The binder covers a mostly nonpolar surface of the GrpE protein homolog from Dothideomycetes, where the target's N-terminal helix lies beside several strands. Leucines and a phenylalanine make up much of this patch, with arginines along the strand side. The binder is an 81-residue helical minibinder that meets it with its second and third helices.

Target sequence: MTDKILMATLKKHGLERFDPSPELERFDPNVHEAVFQTPMPDKEDGVCFFTQQKGFLLNGRVLRAAKVGVVKNS

Starting binder sequence: SLEEIVKKFEIRLKKMLKKFRKAIEENDSKAVEELYDAIYLNFINFYEEIVPFRSEEAFKIAYDYALELFKLYDEFKAKNQ

Modelled complex:
Amino acid sequence: MTDKILMATLKKHGLERFDPSPELERFDPNVHEAVFQTPMPDKEDGVCFFTQQKGFLLNGRVLRAAKVGVVKNS
Amino acid sequence: SLEEIVKKFEIRLKKMLKKFRKAIEENDSKAVEELYDAIYLNFINFYEEIVPFRSEEAFKIAYDYALELFKLYDEFKAKNQ
């Protein structure tokens, strides 16, 4: 209960959590940190296929980059 | 342990809030904004660290400090209109 209230209050004051891997977002160094790369022939080169740590924006500024695994098909 | 995590959080947060209040008193807008973001990040890290313990008390402690942060920040922004 209180965990949801705390997060809701943080979001109300400008926090936005983001997770780039479910939508296979293209890697963007402004908001993502690549912690490893791996070939995946069934996926597009340069997409975030795995999220190690979700990212946060605060009022549109990057508060914490998402730590991601990125597809690298030579 | 949860108790150690909460203690470390409170110690760190009190130090940061002291610096935040001083930056506000000095009308140092750059420092105020940098400290606001840094304190905000501490809440996120604490939140993620304590979720597995499911402690209503730990979440309430963080919530009370968050209200203090927002009050101080809102008062600062209001003065600098």
């Amino acid at each position: 209960m209180t965990d949801k209230i705390l997060m809701a209050t943080l979001k109300k004051h400008g926090l936005e959590r983001f997770d780039p891997s479910p939508e296979l977002e293209r890697f963007d160094p402004n908001v993502h940190e690549a912690v490893f790369q791996t070939p995946m022939p069934d996926k597009e080169d340069g997409v975030c296929f795995f999220t190690q740590q979700k990212g946060f924006l605060l009022n549109g500024r990057v508060l914490r980059a998402a730590k991601v695994g990125v597809v690298k098909n030579s | 342990s949860l108790e150690e995590i909460v203690k470390k959080f409170e110690i760190r947060l009190k130090k940061m809030l002291k610096k935040f209040r001083k930056a506000i008193e000095e009308n140092d807008s750059k420092a105020v904004e940098e400290l606001y973001d840094a304190i905000y990040l501490n809440f996120i890290n604490f939140y993620e660290e304590i979720v597995p313990f499911r402690s209503e008390e730990a979440f309430k402690i963080a919530y009370d400090y968050a209200l203090e942060l927002f009050k101080l920040y809102d008062e600062f922004k209001a003065k600098n209109q």

Every structure here is modelled, and every effect comes from a computed assessment of the interface, with nothing measured. Each step makes one or more swaps in the template, the best binder found up to that point, and is compared with it.

Q: Phe43, on the binder's second helix, only grazes the target's Leu10. What does F43I do?

A: Predicted affinity increases, and Ile43 enters the template. It has no lasting contact with the target, but the binder's Tyr40 gains a hydrogen bond to the backbone of target His13. The benefit is probably indirect, with a smaller side chain letting its neighbours settle differently.

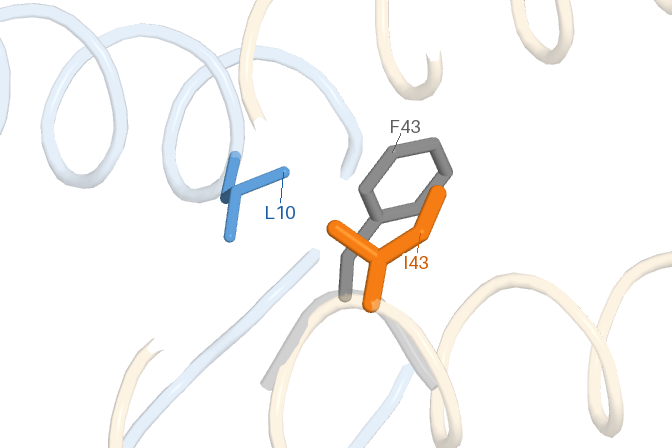
F43I is shown near Leu10, with the old side chain in gray, the new one in orange and target residues in blue. Here and below, any dashes link polar atoms that lie close in one sampled model; the text follows the consensus of the predictions, so the two can differ.

Q: Asp37, also on the second helix, forms a salt bridge with the target's Arg61 and rests against its Leu63. How does D37S fare?

A: It is a poorer predicted binder, so Asp37 stays. Serine only skims target Leu58 and Leu63 and has no charge to offer Arg61. The lost ion pair plausibly accounts for the drop in this template.

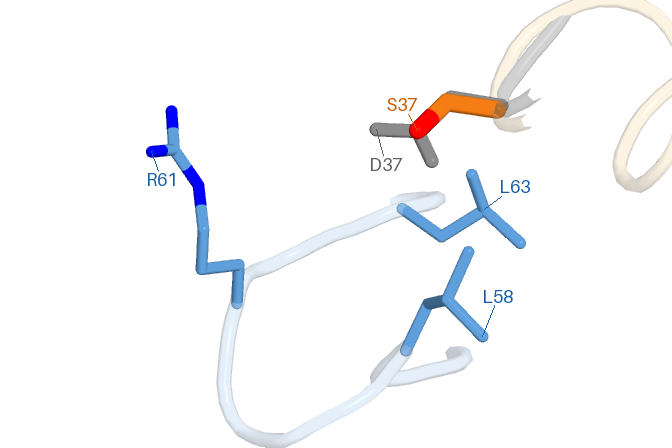
D37S is shown with target Leu58, Arg61 and Leu63.

Q: Ala62, on the binder's third helix, lies just within reach of the target's Leu6. What follows from A62R?

A: Predicted affinity decreases sharply, and the swap is dropped. The binder can no longer be placed reliably, so there are no new contacts to read. A long, charged side chain likely has too little room next to that leucine.

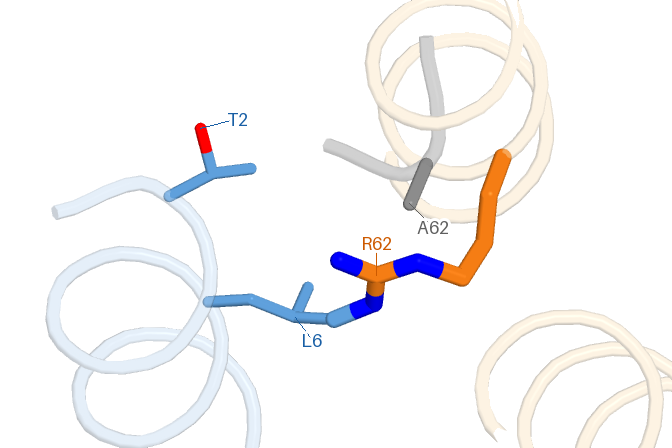
A62R is shown with target Thr2 and Leu6.

Q: The binder's Tyr40 hydrogen-bonds to the backbone of target Leu10 and His13 and lies against Leu10, Leu15 and Leu58. Its Glu48, further along the second helix, pairs with target Arg64. What about Y40H+E48L?

A: The pair is expected to hurt badly, and the template stands. No dependable arrangement of the complex emerges. Histidine brings a polar ring among leucines, while leucine removes a charge partner for arginine, and either could be responsible.

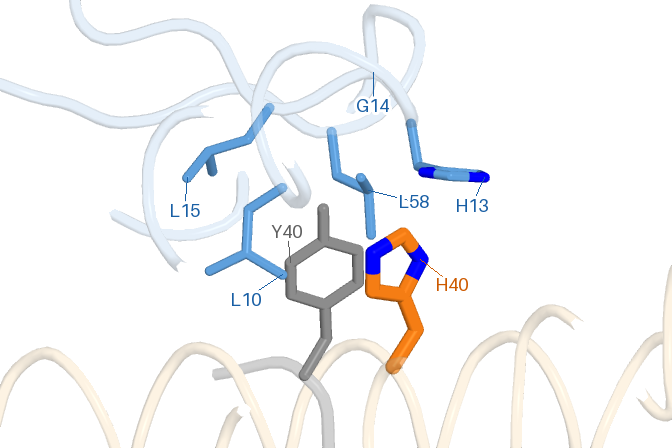
Y40H is shown with target Leu10, His13, Gly14, Leu15 and Leu58.

Q: Leu41 on the second helix sits against the target's Leu63 and Arg64, and Asp74 on the third brushes its His13. What happens with L41W+D74F?

A: This is a much poorer predicted binder, and neither swap is kept. Its position on the target is uncertain. Both swaps add large rings that may crowd the interface, though their effects cannot be separated.

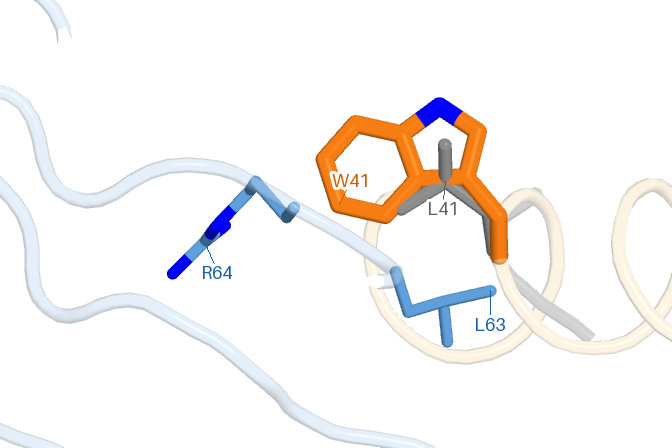
L41W is shown with target Leu63 and Arg64.

Q: The binder's Ile44, on the second helix, nestles against target Leu15 and Phe56. Does I44L, which only moves a branch, make a difference?

A: Predicted affinity decreases, so the template keeps isoleucine. Leu44 retains both partners and also reaches target Leu10, and the binder's Glu48 now touches Phe56. The added contacts do not explain the loss, but the site may prefer a side chain that branches close to the backbone.

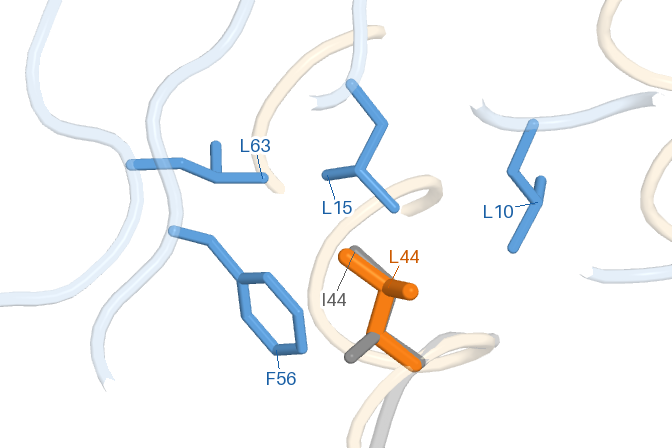
I44L is shown with target Leu10, Leu15, Phe56 and Leu63.

Q: Phe59, on the third helix, covers the target's Thr2 and Asp3. What is the effect of F59K?

A: Predicted affinity holds about level, and the swap is not adopted. Lysine touches the same residues and forms a salt bridge with Asp3. The binder's Tyr47 also hydrogen-bonds to Asp3, and its Glu56 no longer sits near that like charge. These polar gains may simply offset the loss of the ring.

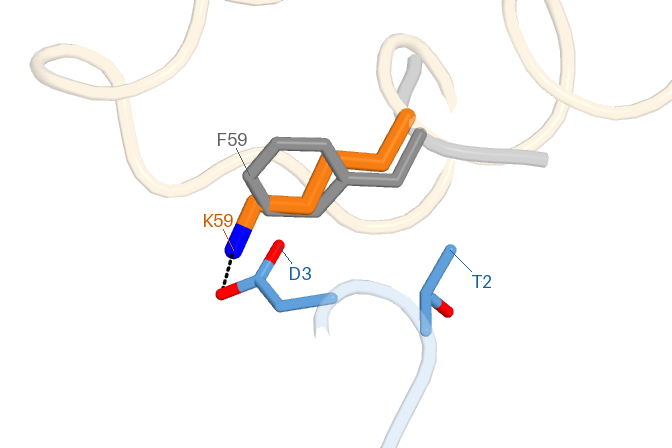
F59K is shown with target Thr2 and Asp3.

Q: The binder's Tyr40 still has its backbone hydrogen bonds and leucine contacts, and its Ile44 still meets target Leu15 and Phe56. How does Y40V+I44V compare?

A: The combination is expected to help and becomes the template. Val40 gives up the hydrogen bonds and lies against target Leu58 and Leu63. Val44 keeps its predecessor's partners, and the binder's Glu48 comes to rest on Phe56. Compact nonpolar side chains may seat the helix better on the strands, but neither valine can be credited alone.

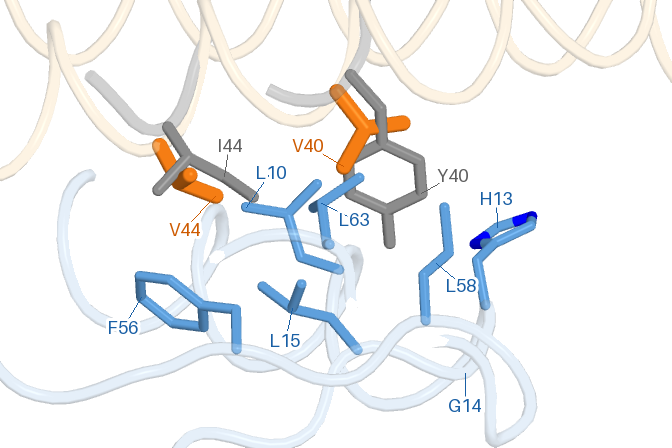
Y40V+I44V is shown with target Leu10, His13, Leu15, Phe56, Leu58 and Leu63.

Q: Glu56, at the start of the binder's third helix, hydrogen-bonds to the backbone of target Met1 and Thr2 and to the Thr2 side chain. It also lies near the negatively charged target Asp3. What does E56S bring?

A: Predicted binding is essentially unchanged, and Glu56 remains for now. Serine makes no persistent contact with the target here. Losing the hydrogen bonds and relieving the charge repulsion may roughly cancel.

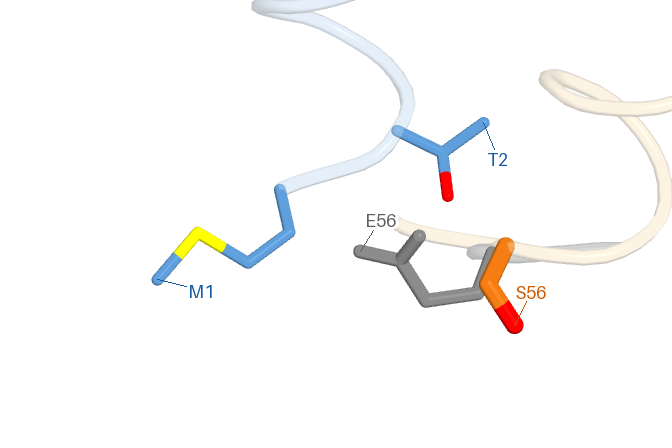
E56S is shown with target Met1 and Thr2.

Q: Lys7 and Glu25 sit on the binder's first helix, and neither engages the target. What comes of K7R+E25D?

A: The pair is expected to make little difference, and the template stays. Both new residues keep the old charges and remain off the interface, which probably explains the result.

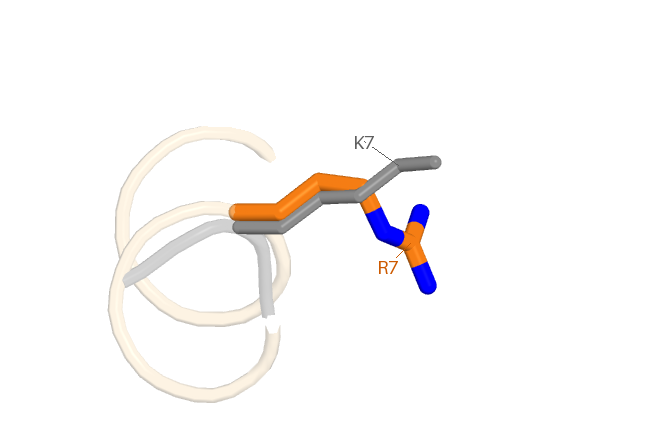
K7R is shown, with no target residue near enough to draw.

Q: The binder's Val44 touches target Leu15 and Phe56, while its Glu48 now pairs with both Arg17 and Arg64 and leans on Phe56. Where does V44I+E48Y lead?

A: It gives a poorer predicted binder and is set aside. Ile44 has the same partners as valine. Tyr48 stays on Phe56 and hydrogen-bonds to Arg17, but the salt bridges disappear. Losing the acid is a likely cause, although the extra bulk at binder position 44 may contribute.

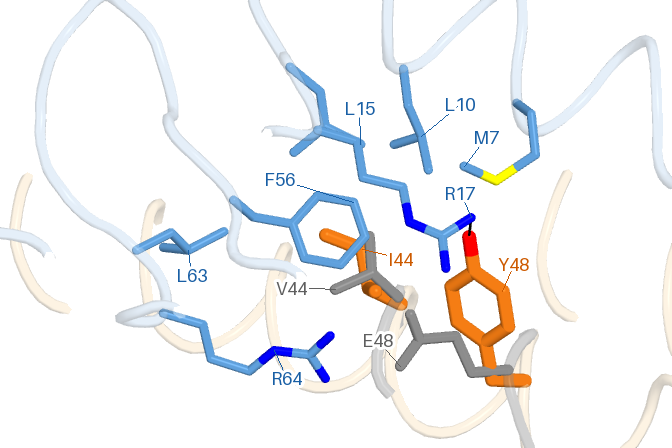
V44I+E48Y is shown with target Leu15, Arg17, Phe56 and Arg64 among others.

Q: Tyr47, on the second helix, lies along the target's Asp3, Leu6 and Met7, next to the binder's arginine-pairing Glu48. What results from Y47F+E48P?

A: Predicted affinity falls steeply, and both swaps are discarded. Phe47 touches target Leu6, Met7 and Leu10, while Pro48 has no regular partner. The binder's Tyr36 gains a hydrogen bond to the target's His13 backbone, but binder Val40 loses target Leu63 and binder Tyr63 loses target Thr9. Proline removes the charge and tends to distort helices, making it the likelier culprit, though it is not tested alone.

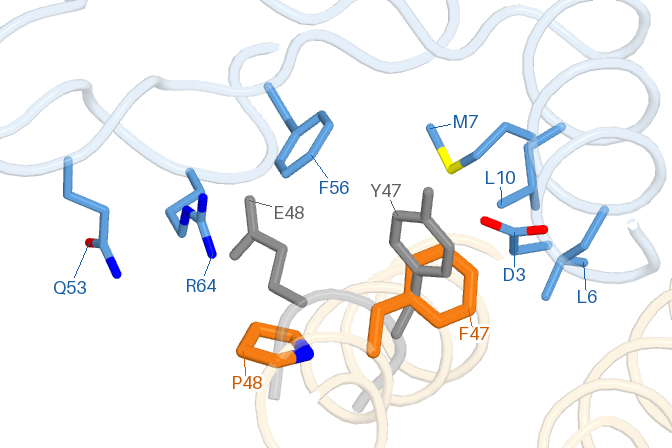
Y47F+E48P is shown with target Asp3, Leu6, Met7, Leu10, Phe56 and Arg64.

Q: The binder's Glu48 holds target Arg17 and Arg64, and its Glu56 holds target Met1 and Thr2. How does the chemically modest E48Q+E56D turn out?

A: It is expected to hurt, so the template is unchanged. Gln48 offers a hydrogen bond to Arg64 in place of the salt bridges, the shorter Asp56 hardly reaches Met1 and Thr2, and binder Leu41 slips off Arg64. Since E56S sheds its hydrogen bonds at no clear cost, suspicion falls mainly on the missing charge at binder position 48.

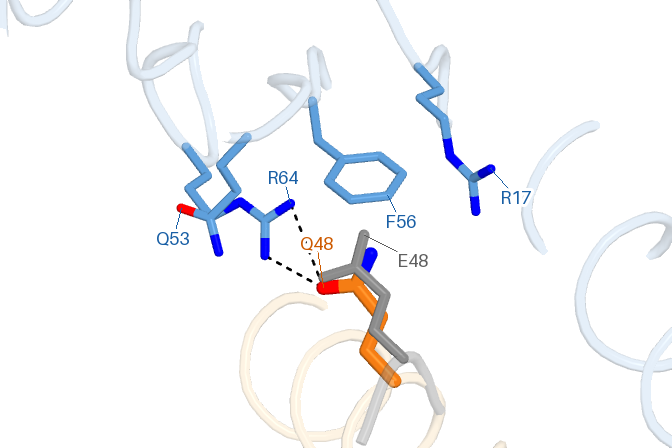
E48Q is shown with target Arg17, Gln53, Phe56 and Arg64.

Q: With binder Glu56 bonded to the target's N-terminus and binder Ala62 grazing target Leu6, what does E56S+A62M do?

A: Predicted affinity decreases, and the pair is not kept. Ser56 lets go of the target, Met62 presses against Leu6, and binder Glu48 leaves target Phe56. E56S alone is neutral in this template, which points to the methionine. Together with A62R, this suggests that binder position 62 has little space for a long side chain.

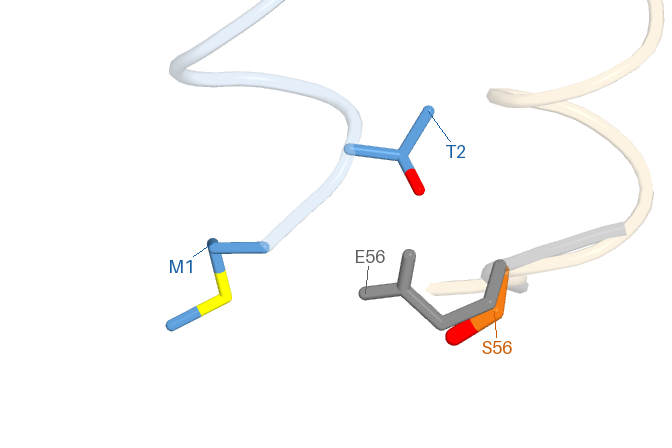
E56S is shown with target Met1 and Thr2.

Q: The binder's Tyr47 spans target Asp3, Leu6 and Met7, and its Glu56 bonds to target Met1 and Thr2. What is the outcome of Y47S+E56S?

A: This is a better predicted binder and takes over as the template. Ser47 only skims Leu6 and Met7, while Ser56 hydrogen-bonds to the Met1 backbone. The binder's Phe59, Lys60 and Tyr63 all close around Met1, although its Tyr63 leaves target Ile5 and its Glu48 leaves target Phe56.

Because E56S alone changes little, Y47S appears to drive the gain, perhaps with help from Ser56. Removing the large ring may let the target's N-terminal end settle against the third helix.

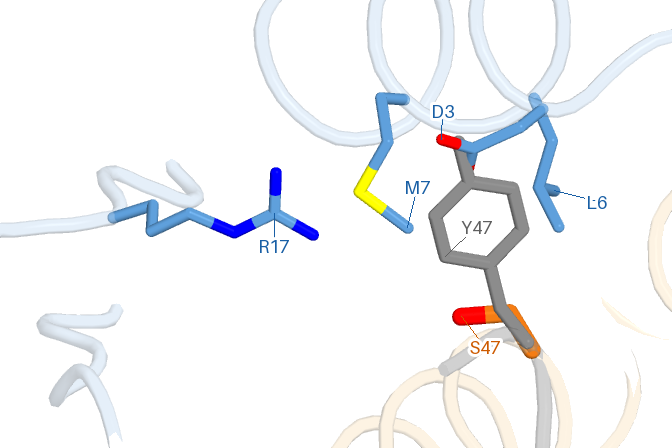
Y47S is shown with target Asp3, Leu6, Met7 and Arg17.

Q: Tyr63, on the binder's third helix, now contacts the target's Met1, Leu6 and Thr9. What does Y63L change?

A: The swap is expected to hurt greatly, and tyrosine stays. The new leucine touches target Ile5, Leu6 and Thr9 but misses Met1, which also loses its contacts with binder Ser56, Phe59 and Lys60. Tyrosine seems to hold that whole cluster together.

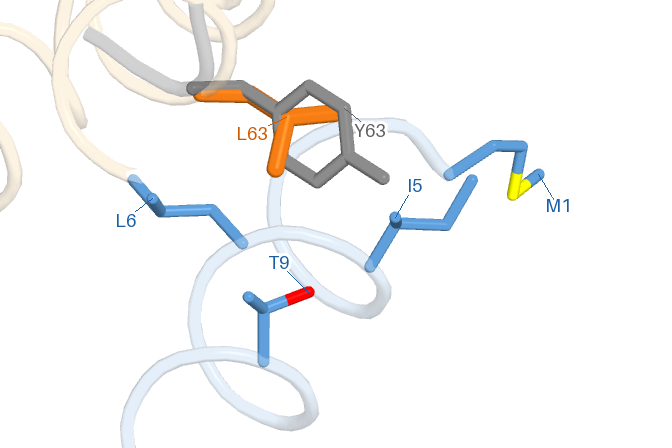
Y63L is shown with target Met1, Ile5, Leu6 and Thr9.

Q: Arg54 lies in a binder loop without engaging the target, and binder Phe59 covers target Met1, Thr2 and Asp3. How does R54K+F59Y do?

A: Predicted affinity is about the same, and the template carries on. Lys54 is likewise uninvolved, and Tyr59 keeps the phenylalanine's partners. The added hydroxyl apparently finds nothing useful to do.

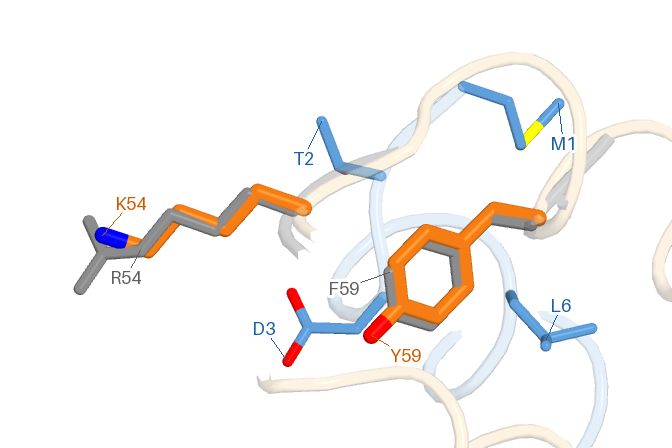
R54K+F59Y is shown with target Met1, Thr2, Asp3 and Leu6.

Q: The binder's Ser56 bonds to the backbone of target Met1, and its Tyr63 touches Met1, Leu6 and Thr9. What happens with S56Q+Y63F?

A: The result is a poorer predicted binder, so both swaps are dropped. Gln56 makes only glancing contact with target Met1 and Thr2. Phe63 shifts to target Ile5, Leu6 and Thr9, and binder Phe59 and Lys60 lose Met1. The resemblance to Y63L suggests that tyrosine's hydroxyl or extra reach matters, but the glutamine could share the blame.

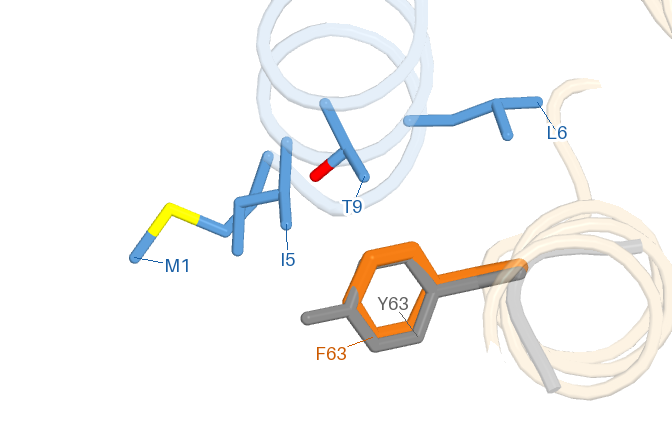
Y63F is shown with target Met1, Ile5, Leu6 and Thr9.

Q: The binder's Asp37 pairs with target Arg61 and touches Leu58 and Leu63, while its Phe59 lies over target Met1, Thr2 and Asp3. What does D37S+F59Y yield?

A: There is no clear change in predicted affinity, and the template is retained. Ser37 loses the salt bridge and only brushes the leucines, binder Val40 loses target Leu63, and Tyr59 keeps the same partners. The contacts do not explain why D37S costs something earlier and the pair costs nothing here. The salt bridge's value may depend on the rest of the interface.

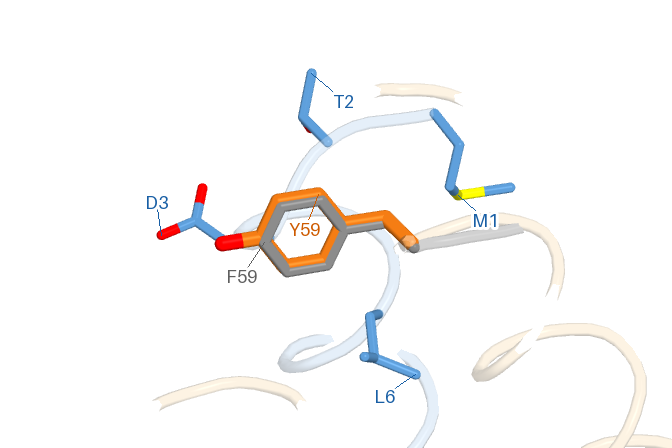
F59Y is shown with target Met1, Thr2, Asp3 and Leu6.

The best design overall carries Y40V+F43I+I44V+Y47S+E56S. It is a far better predicted binder than the start, and its interface is modelled with confidence.

Final binder sequence: SLEEIVKKFEIRLKKMLKKFRKAIEENDSKAVEELYDAIVLNIVNFSEEIVPFRSSEAFKIAYDYALELFKLYDEFKAKNQ

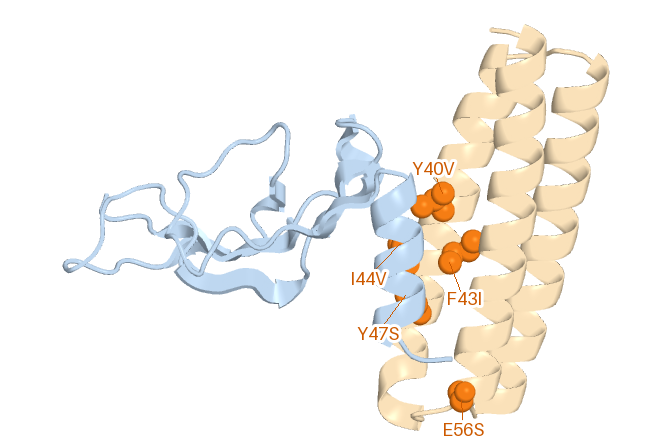
The final complex is shown with the target in pale blue, the binder in pale orange and the side chains that differ from the start as orange spheres.

On the target's strands, the predictions favor compact nonpolar side chains. The binder's Val40 and Val44, introduced together, cover target Leu15, Phe56, Leu58 and Leu63, with binder Tyr36 and Leu41 alongside. Polar partners border this patch: binder Asn45 and Glu48 engage target Arg64, and binder Asp37 pairs with target Arg61. An acid is favored at binder position 48, where every replacement fares worse, though always alongside another swap. The case for an acid at 37 is less consistent.

On the target's helix, the predictions favor tyrosine at binder position 63, gathering target Met1 together with binder Ser56, Phe59 and Lys60. The binder's Phe70, never varied, covers target Leu10 and His13. Binder position 59 is tolerant, accepting tyrosine and, in an earlier template, lysine. Smaller residues do well at binder positions 43 and 47, even with little direct contact.

The predictions disfavor long side chains at binder position 62, leucine at 44 or 63, and the designs with proline at 48 or added rings at 41 and 74. Overall, this target appears to reward a close fit more than added bulk or extra hydrogen bonds.